A small patch of aliphatic side chains, mixed with acidic and polar loop residues, poses an awkward chemical problem. A binder has to cover the greasy part while offering partners to the charges and backbone groups that would otherwise be satisfied by water. The target here is a YbaK/aminoacyl-tRNA synthetase-associated domain-containing protein from Bacillota, and the binder is a 113-residue nanobody. All structures and binding effects described here are computed, and none has been measured in a laboratory.

Target sequence: MRVNNLRAQYIEFNNSFHTFEAAASEVKGSVNEFVKNICMIGEVGQLIVAIVKGEDRVSILRVSKVLNISHPRLITKKEVLEATGYPAGAVPSFGFEAIFLIDKKVTELEFVYTSGGSFNSLVKIHIRELLKANKGVVKRIRE

Starting nanobody: EVQLVESGGGVVQPGGSLRLSCVASRILSRTNLMAWYRQTPGNQRDWLATINYRGRSKYADSVKGRFTVSRDNAKNTVYLQMNSLRPEDTALYYCRDDVYDYWGQGTLVTVSS

Computed backbone of the complex, before any changes:
């Protein structure tokens, strides 16, 4: 089973998700296995996606230090669709051009659930496959 | 992993110009973010300029107006055009892939009478 030449599982549901708890219930899994994708824009216009566990927050300071840049700003809802090809709230962890940063705690999991590109879809993907898909930089970026 | 090789350094008189090149060992992705730094003995590396894949750039105040960063993506090469050089520009110049933290070995620029 593949998503864009990856060993991953695309899962589509009849219902939309509004919380990690609701999404976890649908797959009979743990909220602990979910990630969120925080999109930011750097000073020279680069798209940065910080991937952290659903329970964590992204540290803008640590993102700045990892990339040696001024503090990036959060992307706006209007910008998300143009920059990623996906609507706000449904951005996946791969499948578009961005600088991906992956928090160290995320890489301690065997697999994660991330958005499938819609409000009613998920992708279950092993961490090794995710790193191949997005060429993400692994650093501590959570607060 | 990518290797970066700087070149174009040398000895030049004050007021002169040099163009540095930084060649990458493989095709750089469209999310590539490159920067130039310099280092004098006993000091930390100073950031000079950053350029994204599409050519948008930002400069340190100390070099704004004198240095220009550019790139030729077909050649996997980033350039630093340095004009109106001063003795205080004497340093070892490095390019860096800011996303993956790869550095070149540097090229020496000496500005002296």
């Amino acid at each position: 089973m593949r998503v864009n030449n990856l060993r991953a599982q695309y899962i589509e549901f009849n219902n939309s998700f509004h919380t990690f708890e609701a999404a976890a219930s649908e797959v009979k899994g743990s909220v602990n296995e979910f990630v969120k994708n925080i999109c930011m824009i750097g000073e020279v216009g680069q798209l940065i996606v910080a991937i952290v566990k659903g329970e964590d927050r992204v540290s803008i300071l640590r993102v700045s230090k990892v990339l040696n840049i001024s503090h990036p700003r959060l992307i706006t809802k209007k910008e998300v669709l143009e920059a990623t090809g996906y609507p706000a709230g449904a951005v996946p962890s791969f499948g578009f051009e961005a600088i991906f940063l992956i928090d160290k705690k995320v890489t301690e999991l065997e697999f994660v659930y991330t958005s499938g590109g819609s409000f009613n879809s998920l992708v279950k993907i092993h961490i090794r496959e995710l790193l191949k898909a997005n060429k993400g930089v692994v650093k501590r970026i959570r607060e | 992993e990518v290797q970066l090789v700087e070149s174009g350094g040398g000895v030049v008189q004050p007021g002169g110009s040099l163009r540095l090149s930084c060649v990458a060992s493989r095709i750089l992705s469209r999310t590539n973010l490159m920067a130039w730094y310099r280092q004098t003995p006993g000091n930390q590396r100073d950031w000079l300029a950053t350029i994204n894949y599409r050519g948008r750039s930002k400069y340190a105040d100390s070099v704004k107006g004198r240095f220009t960063v550019s790139r030729d993506n077909a050649k996997n090469t980033v350039y630093l055009q340095m004009n109106s050089l001063r003795p205080e520009d004497t340093a070892l110049y490095y390019c860096r892939d800011d996303v993956y933290d790869y550095w070149g070995q540097g090229t020496l620029v000496t500005v002296s009478s």

Numbering runs sequentially along each chain and follows no antibody convention. At the start, the nanobody's CDR1 loop meets target Q46, E97 and A98, CDR2 meets E43 and V44, and CDR3 reaches I99, K135 and V137. Framework residue Y37 hydrogen-bonds to target N68. Each variant is built on and compared with the reference, meaning the best design so far.

## Variant 1: T31→F/Y100→R

The pair T31→F/Y100→R scores far below the starting design. In CDR1, T31 rests against target E97 and A98. In CDR3, Y100 lies against target K135 and V137 and hydrogen-bonds to the K135 backbone. The variant has no reliable modelled placement. Phenylalanine may be too bulky, or arginine unwelcome beside a lysine, but the two effects cannot be separated.

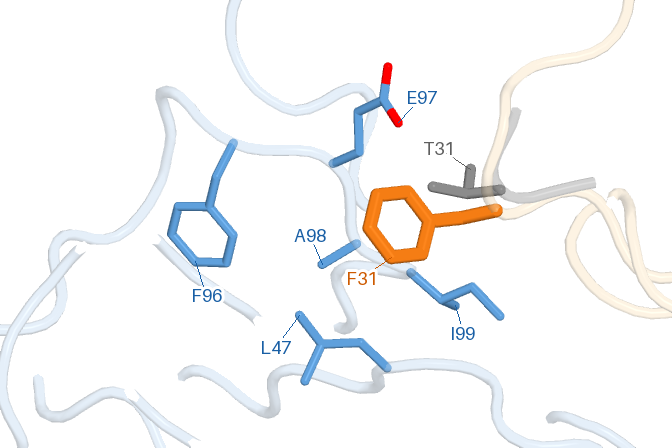
T31→F laid onto the earlier pose near target E97, A98 and I99, with the old side chain gray, the new one orange and target residues blue. The close-ups each come from a single predicted structure, whose polar contacts are dashed; the text goes by what most predictions agree on, which may be fewer bonds.

## Variant 2: N52→Y

N52→Y, in CDR2, is predicted to impair binding severely. The asparagine sits against target V44 and hydrogen-bonds to its backbone, whereas the tyrosine variant finds no convincing fit. A large ring probably has trouble occupying a spot so close to the target's main chain.

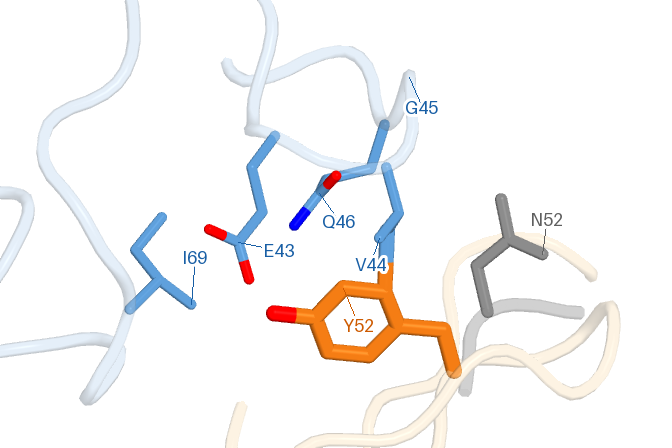
N52→Y with target E43, V44, G45, Q46 and I69.

## Variant 3: T31→I/Y100→Q

With T31→I/Y100→Q, the design scores far below the reference. Its position on the target becomes uncertain, so only the old contacts offer clues. Isoleucine keeps threonine's branching but removes the hydroxyl near target E97 and A98, while glutamine gives up the aromatic face that covers K135 and V137. Either loss could matter.

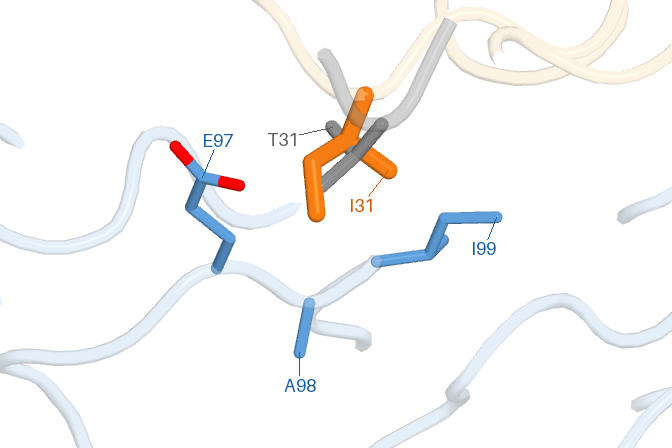
T31→I superimposed on the earlier pose, beside target E97, A98 and I99.

## Variant 4: T31→Q

On its own, T31→Q is predicted to impair binding. No dependable arrangement replaces the threonine's contact with target E97 and A98. Glutamine is also polar, so its greater length or flexibility is a plausible source of the trouble.

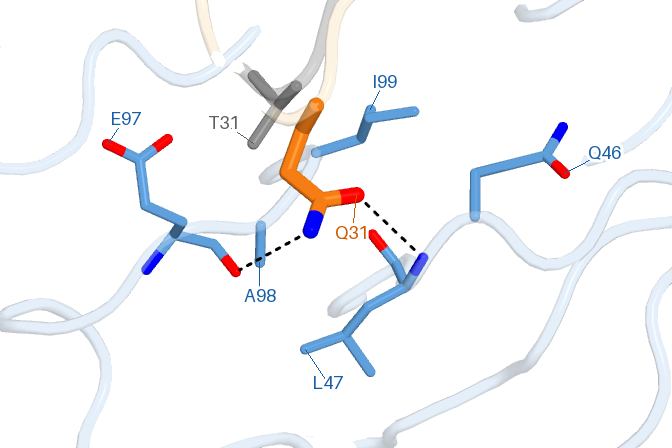
T31→Q among target Q46, L47, E97, A98 and I99.

## Variant 5: L33→N

The CDR1 substitution L33→N scores far below the reference. Leucine leans on target Q46, and with asparagine the complex cannot be modelled with confidence. An amide might look like a natural partner for glutamine, but the result suggests that leucine's shape and nonpolar surface are more useful here.

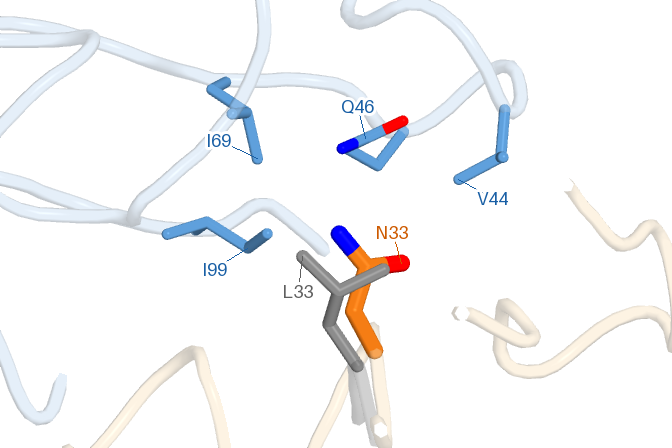
L33→N overlaid on the earlier pose, with target V44, Q46, I69 and I99.

## Variant 6: S57→L

S57→L, in CDR2, leaves predicted binding about the same and is not kept. Both serine and leucine only graze target V44, so the added hydrophobic surface apparently finds little to cover.

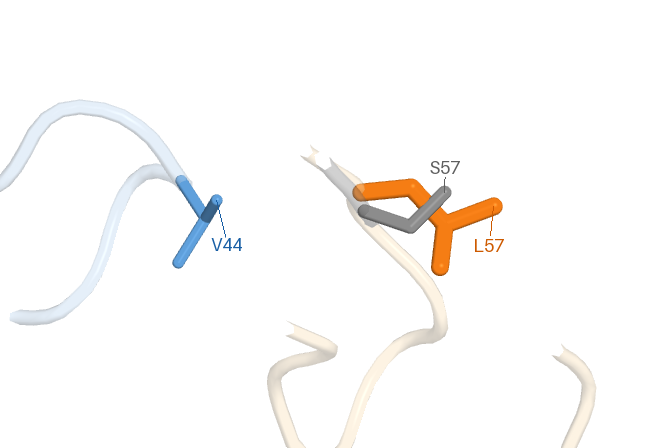
S57→L beside target V44.

## Variant 7: K58→Y

K58→Y, also in CDR2, is predicted to impair binding greatly. The lysine lies along target E43 and forms a salt bridge with it, while the variant has no well-defined docking position. Tyrosine cannot offer a positive charge to that carboxylate, which is a likely explanation, although its bulk may contribute.

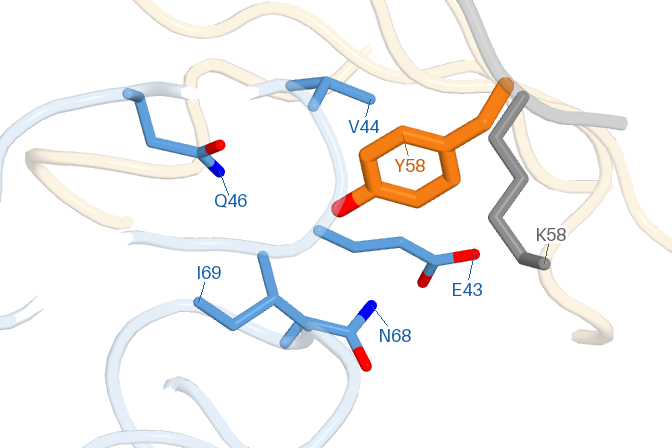
K58→Y with target E43, V44, Q46, N68 and I69.

## Variant 8: L33→N/S57→Q

The combination L33→N/S57→Q scores far below the reference, which is still the starting design. It replaces the leucine against target Q46 and the serine at the edge of V44, and no trustworthy complex emerges. L33→N does similar damage alone, so there is no need to blame the glutamine, though it provides no rescue.

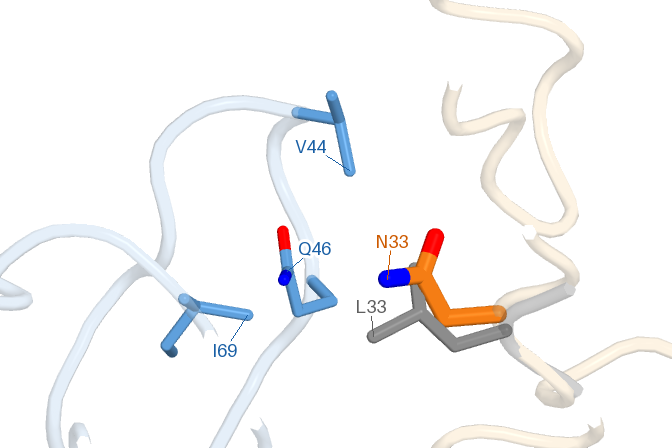
L33→N placed on the earlier pose, near target V44, Q46 and I69.

## Variant 9: D98→I

D98→I, in CDR3, is predicted to improve binding, and this variant becomes the reference. The aspartate only skims target V66, L67 and N68, whereas isoleucine settles against L67, a helix residue. Trading a carboxylate, which is costly to shield from water, for hydrocarbon beside a leucine plausibly explains the gain. It comes even though binder Y100 loses its packing against target K135.

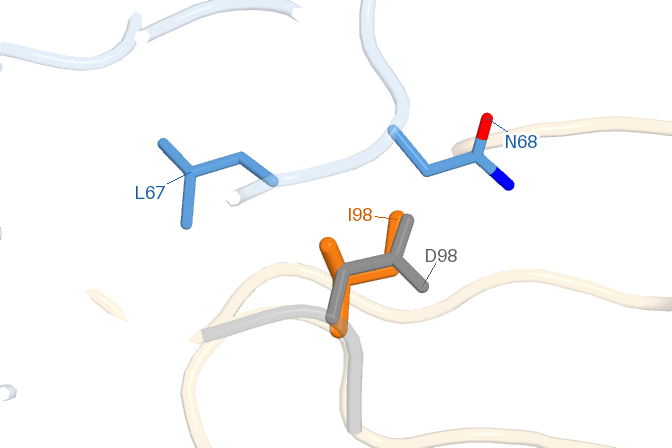
D98→I next to target L67 and N68.

## Variant 10: T31→N/R96→K

T31→N/R96→K scores about level with the new reference, and neither substitution is carried forward. Where threonine touches target E97 and A98, asparagine touches A98 and I99 and hydrogen-bonds to the A98 backbone. In CDR3, R96 has only glancing contact with target L67 and N68, and lysine makes no lasting contact. Position 31 seems to accept another short polar residue, although opposing effects of the two substitutions could be cancelling.

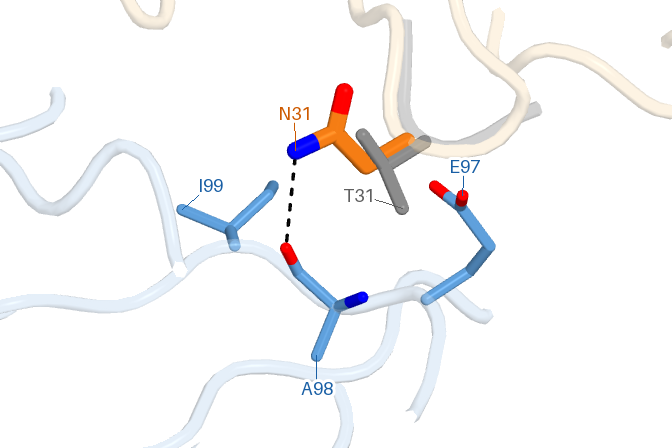
T31→N alongside target E97, A98 and I99.

## Variant 11: T31→L/T50→Y

Together, T31→L/T50→Y are predicted to impair binding sharply. The variant cannot be placed reliably. Leucine puts a larger, nonpolar group by target E97 and A98, and tyrosine adds a ring in CDR2 where T50 just brushes target V44. A light contact need not mean there is spare room, but this pair does not reveal which substitution is responsible.

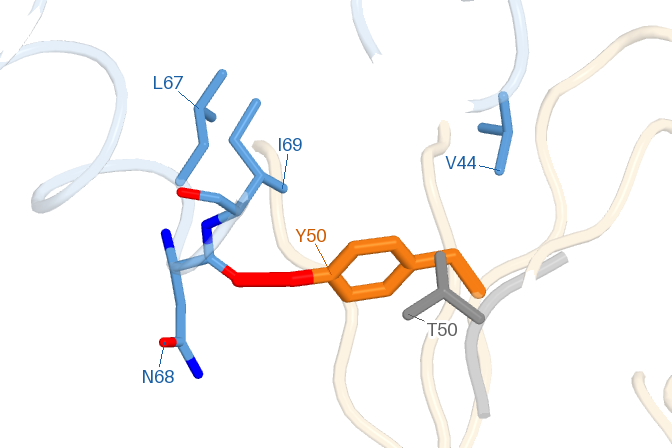
T50→Y with target V44, L67, N68 and I69.

## Variant 12: T31→Y/L33→Y

The double substitution T31→Y/L33→Y scores far below the reference. Large rings replace the CDR1 side chains that fit against target E97, A98 and Q46, and the binding geometry becomes uncertain. Crowding at either position is a reasonable guess.

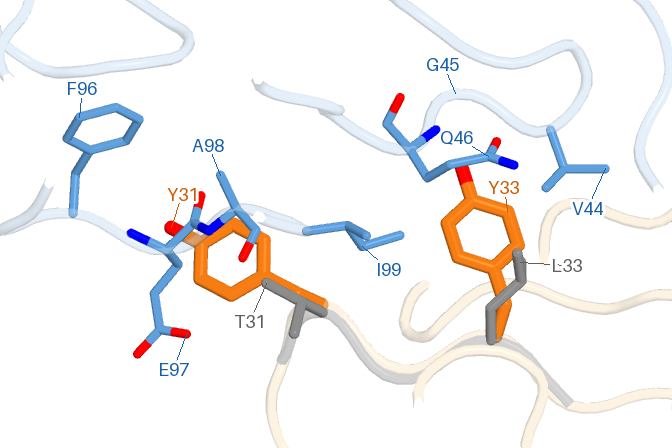
T31→Y/L33→Y laid over the earlier pose, with target residues including Q46, E97, A98 and I99.

## Variant 13: R56→V/I98→K

R56→V/I98→K scores above the reference, and both substitutions are carried forward. In CDR2, valine keeps the contact that arginine makes with target V44. At binder position 98, isoleucine's contact with target L67 gives way to a lysine that lies against N68 and hydrogen-bonds to its backbone. Lysine suits this role because it combines a hydrocarbon stem with a hydrogen-bond donor at the tip. The new bond is an attractive explanation, but the valine may share the credit.

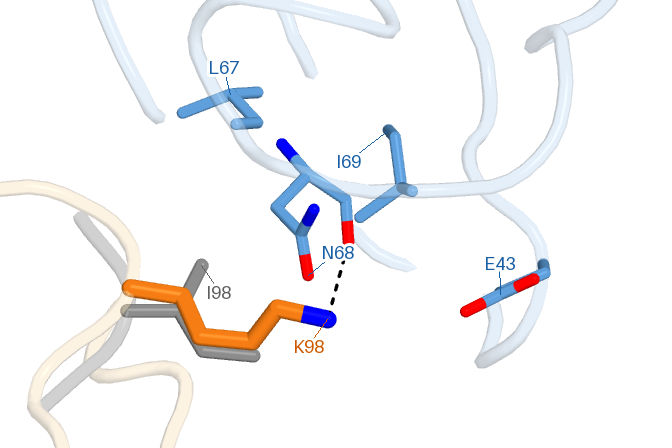
I98→K near target E43, L67, N68 and I69.

## Variant 14: N52→G/S57→T

Predicted binding is essentially unchanged by N52→G/S57→T, so the reference stays. Glycine gives up asparagine's hydrogen bond to the target V44 backbone and hardly reaches that residue, while threonine at 57 remains as peripheral as serine. The bond therefore looks dispensable in this setting. That suggests the earlier tyrosine at 52 suffers more from its size than from the missing amide.

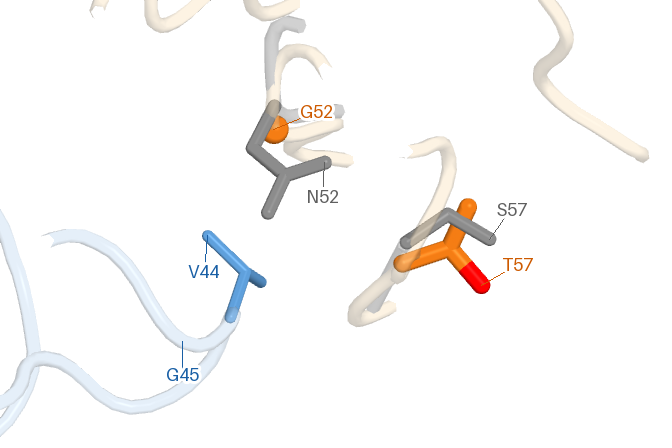
N52→G/S57→T beside target V44 and G45.

## Variant 15: S57→M

S57→M scores below the reference. Methionine, like serine, makes only marginal contact with target V44. The contacts do not explain the drop, especially as the similarly sized leucine is neutral in the starting design.

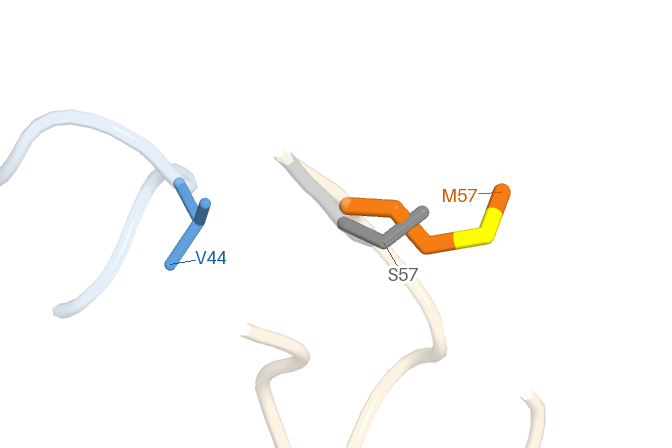
S57→M next to target V44.

## Variant 16: R30→M/S57→A

The pair R30→M/S57→A is predicted to impair binding heavily. In the reference, R30 of CDR1 rests on target E97 and S57 sits at the fringe of V44. The variant has no credible bound arrangement. Losing a positive charge beside E97 is the natural suspect, since those residues form a salt bridge in the starting design. However, the current reference shows only packing there, and an effect of the alanine cannot be excluded.

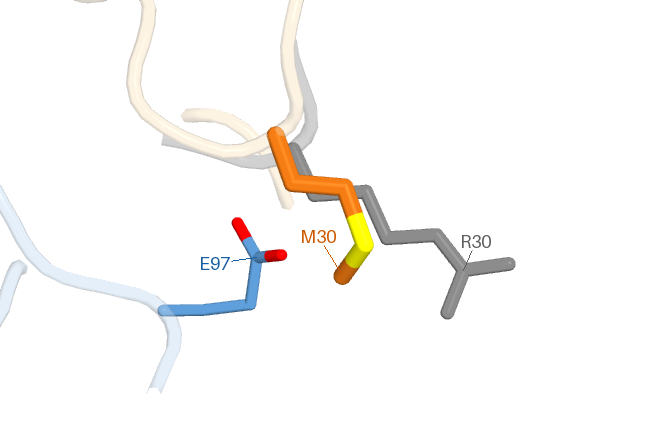
R30→M beside target E97.

## Variant 17: V56→R/R96→S

V56→R/R96→S is predicted to improve binding, and the variant becomes the reference. The restored arginine at 56 contacts target V44, as valine does. At 96, an arginine that scarcely reaches target N68 becomes a serine with no persistent target contact. No new interaction at either position accounts for the gain. Removing a bulky cation near binder K98 might help, but neither substitution is tested alone.

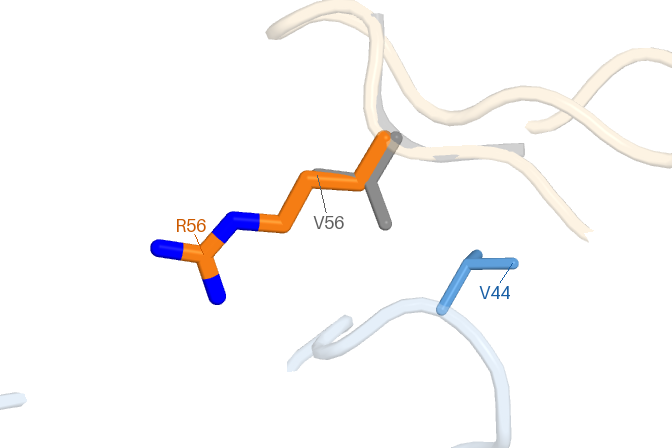
V56→R against target V44.

## The final design

Variant 17 is the best design overall. It scores far above the start, and its interface is predicted with confidence. Because position 56 returns to arginine, the net change is just R96→S/D98→K, both in CDR3.

Final nanobody: EVQLVESGGGVVQPGGSLRLSCVASRILSRTNLMAWYRQTPGNQRDWLATINYRGRSKYADSVKGRFTVSRDNAKNTVYLQMNSLRPEDTALYYCSDKVYDYWGQGTLVTVSS

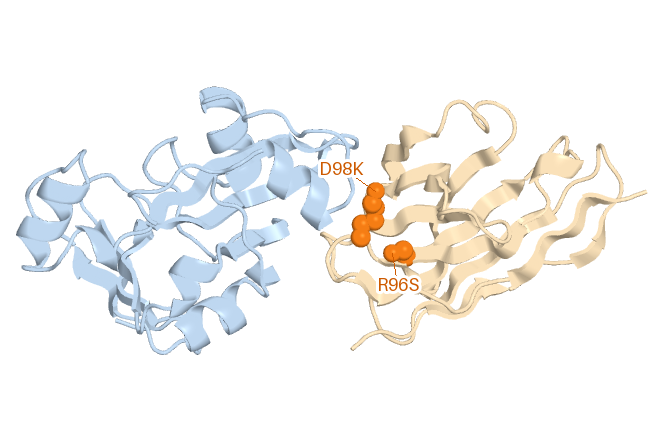
The final complex, with the target pale blue, the binder pale orange and the side chains that differ from the start as orange spheres.

## What this target wants from a binder

The predictions favor positive side chains opposite the target's glutamates, with binder R30 pairing with E97 and K58 with E43. They also favor covering the aliphatic patch. Binder T50, N52 and R56 gather around target V44, binder L33 and V99 meet target I99, and L33 also contacts Q46. Binder Y100 covers target V137 and bonds to the K135 backbone, while Y37 bonds to N68. The case for these tyrosines is less direct, since Y100 is changed only in pairs and Y37 is never varied.

Near target L67 and N68, the predictions favor replacing the aspartate at binder position 98. Isoleucine helps by itself, and the highest-scoring combination has a lysine reaching the N68 backbone, with a small serine at 96.

Elsewhere in the binder, they favor a short polar residue at 31, leucine at 33 and a compact residue at 52. Position 57 offers no predicted gain in the variants tried. The changes to avoid are giving up the positive charge at 58, and probably at 30, and adding aromatic bulk to CDR1 or CDR2: every variant with a new ring at 31, 33, 50, 52 or 58 scores far below its reference, though only those at 52 and 58 are tested alone.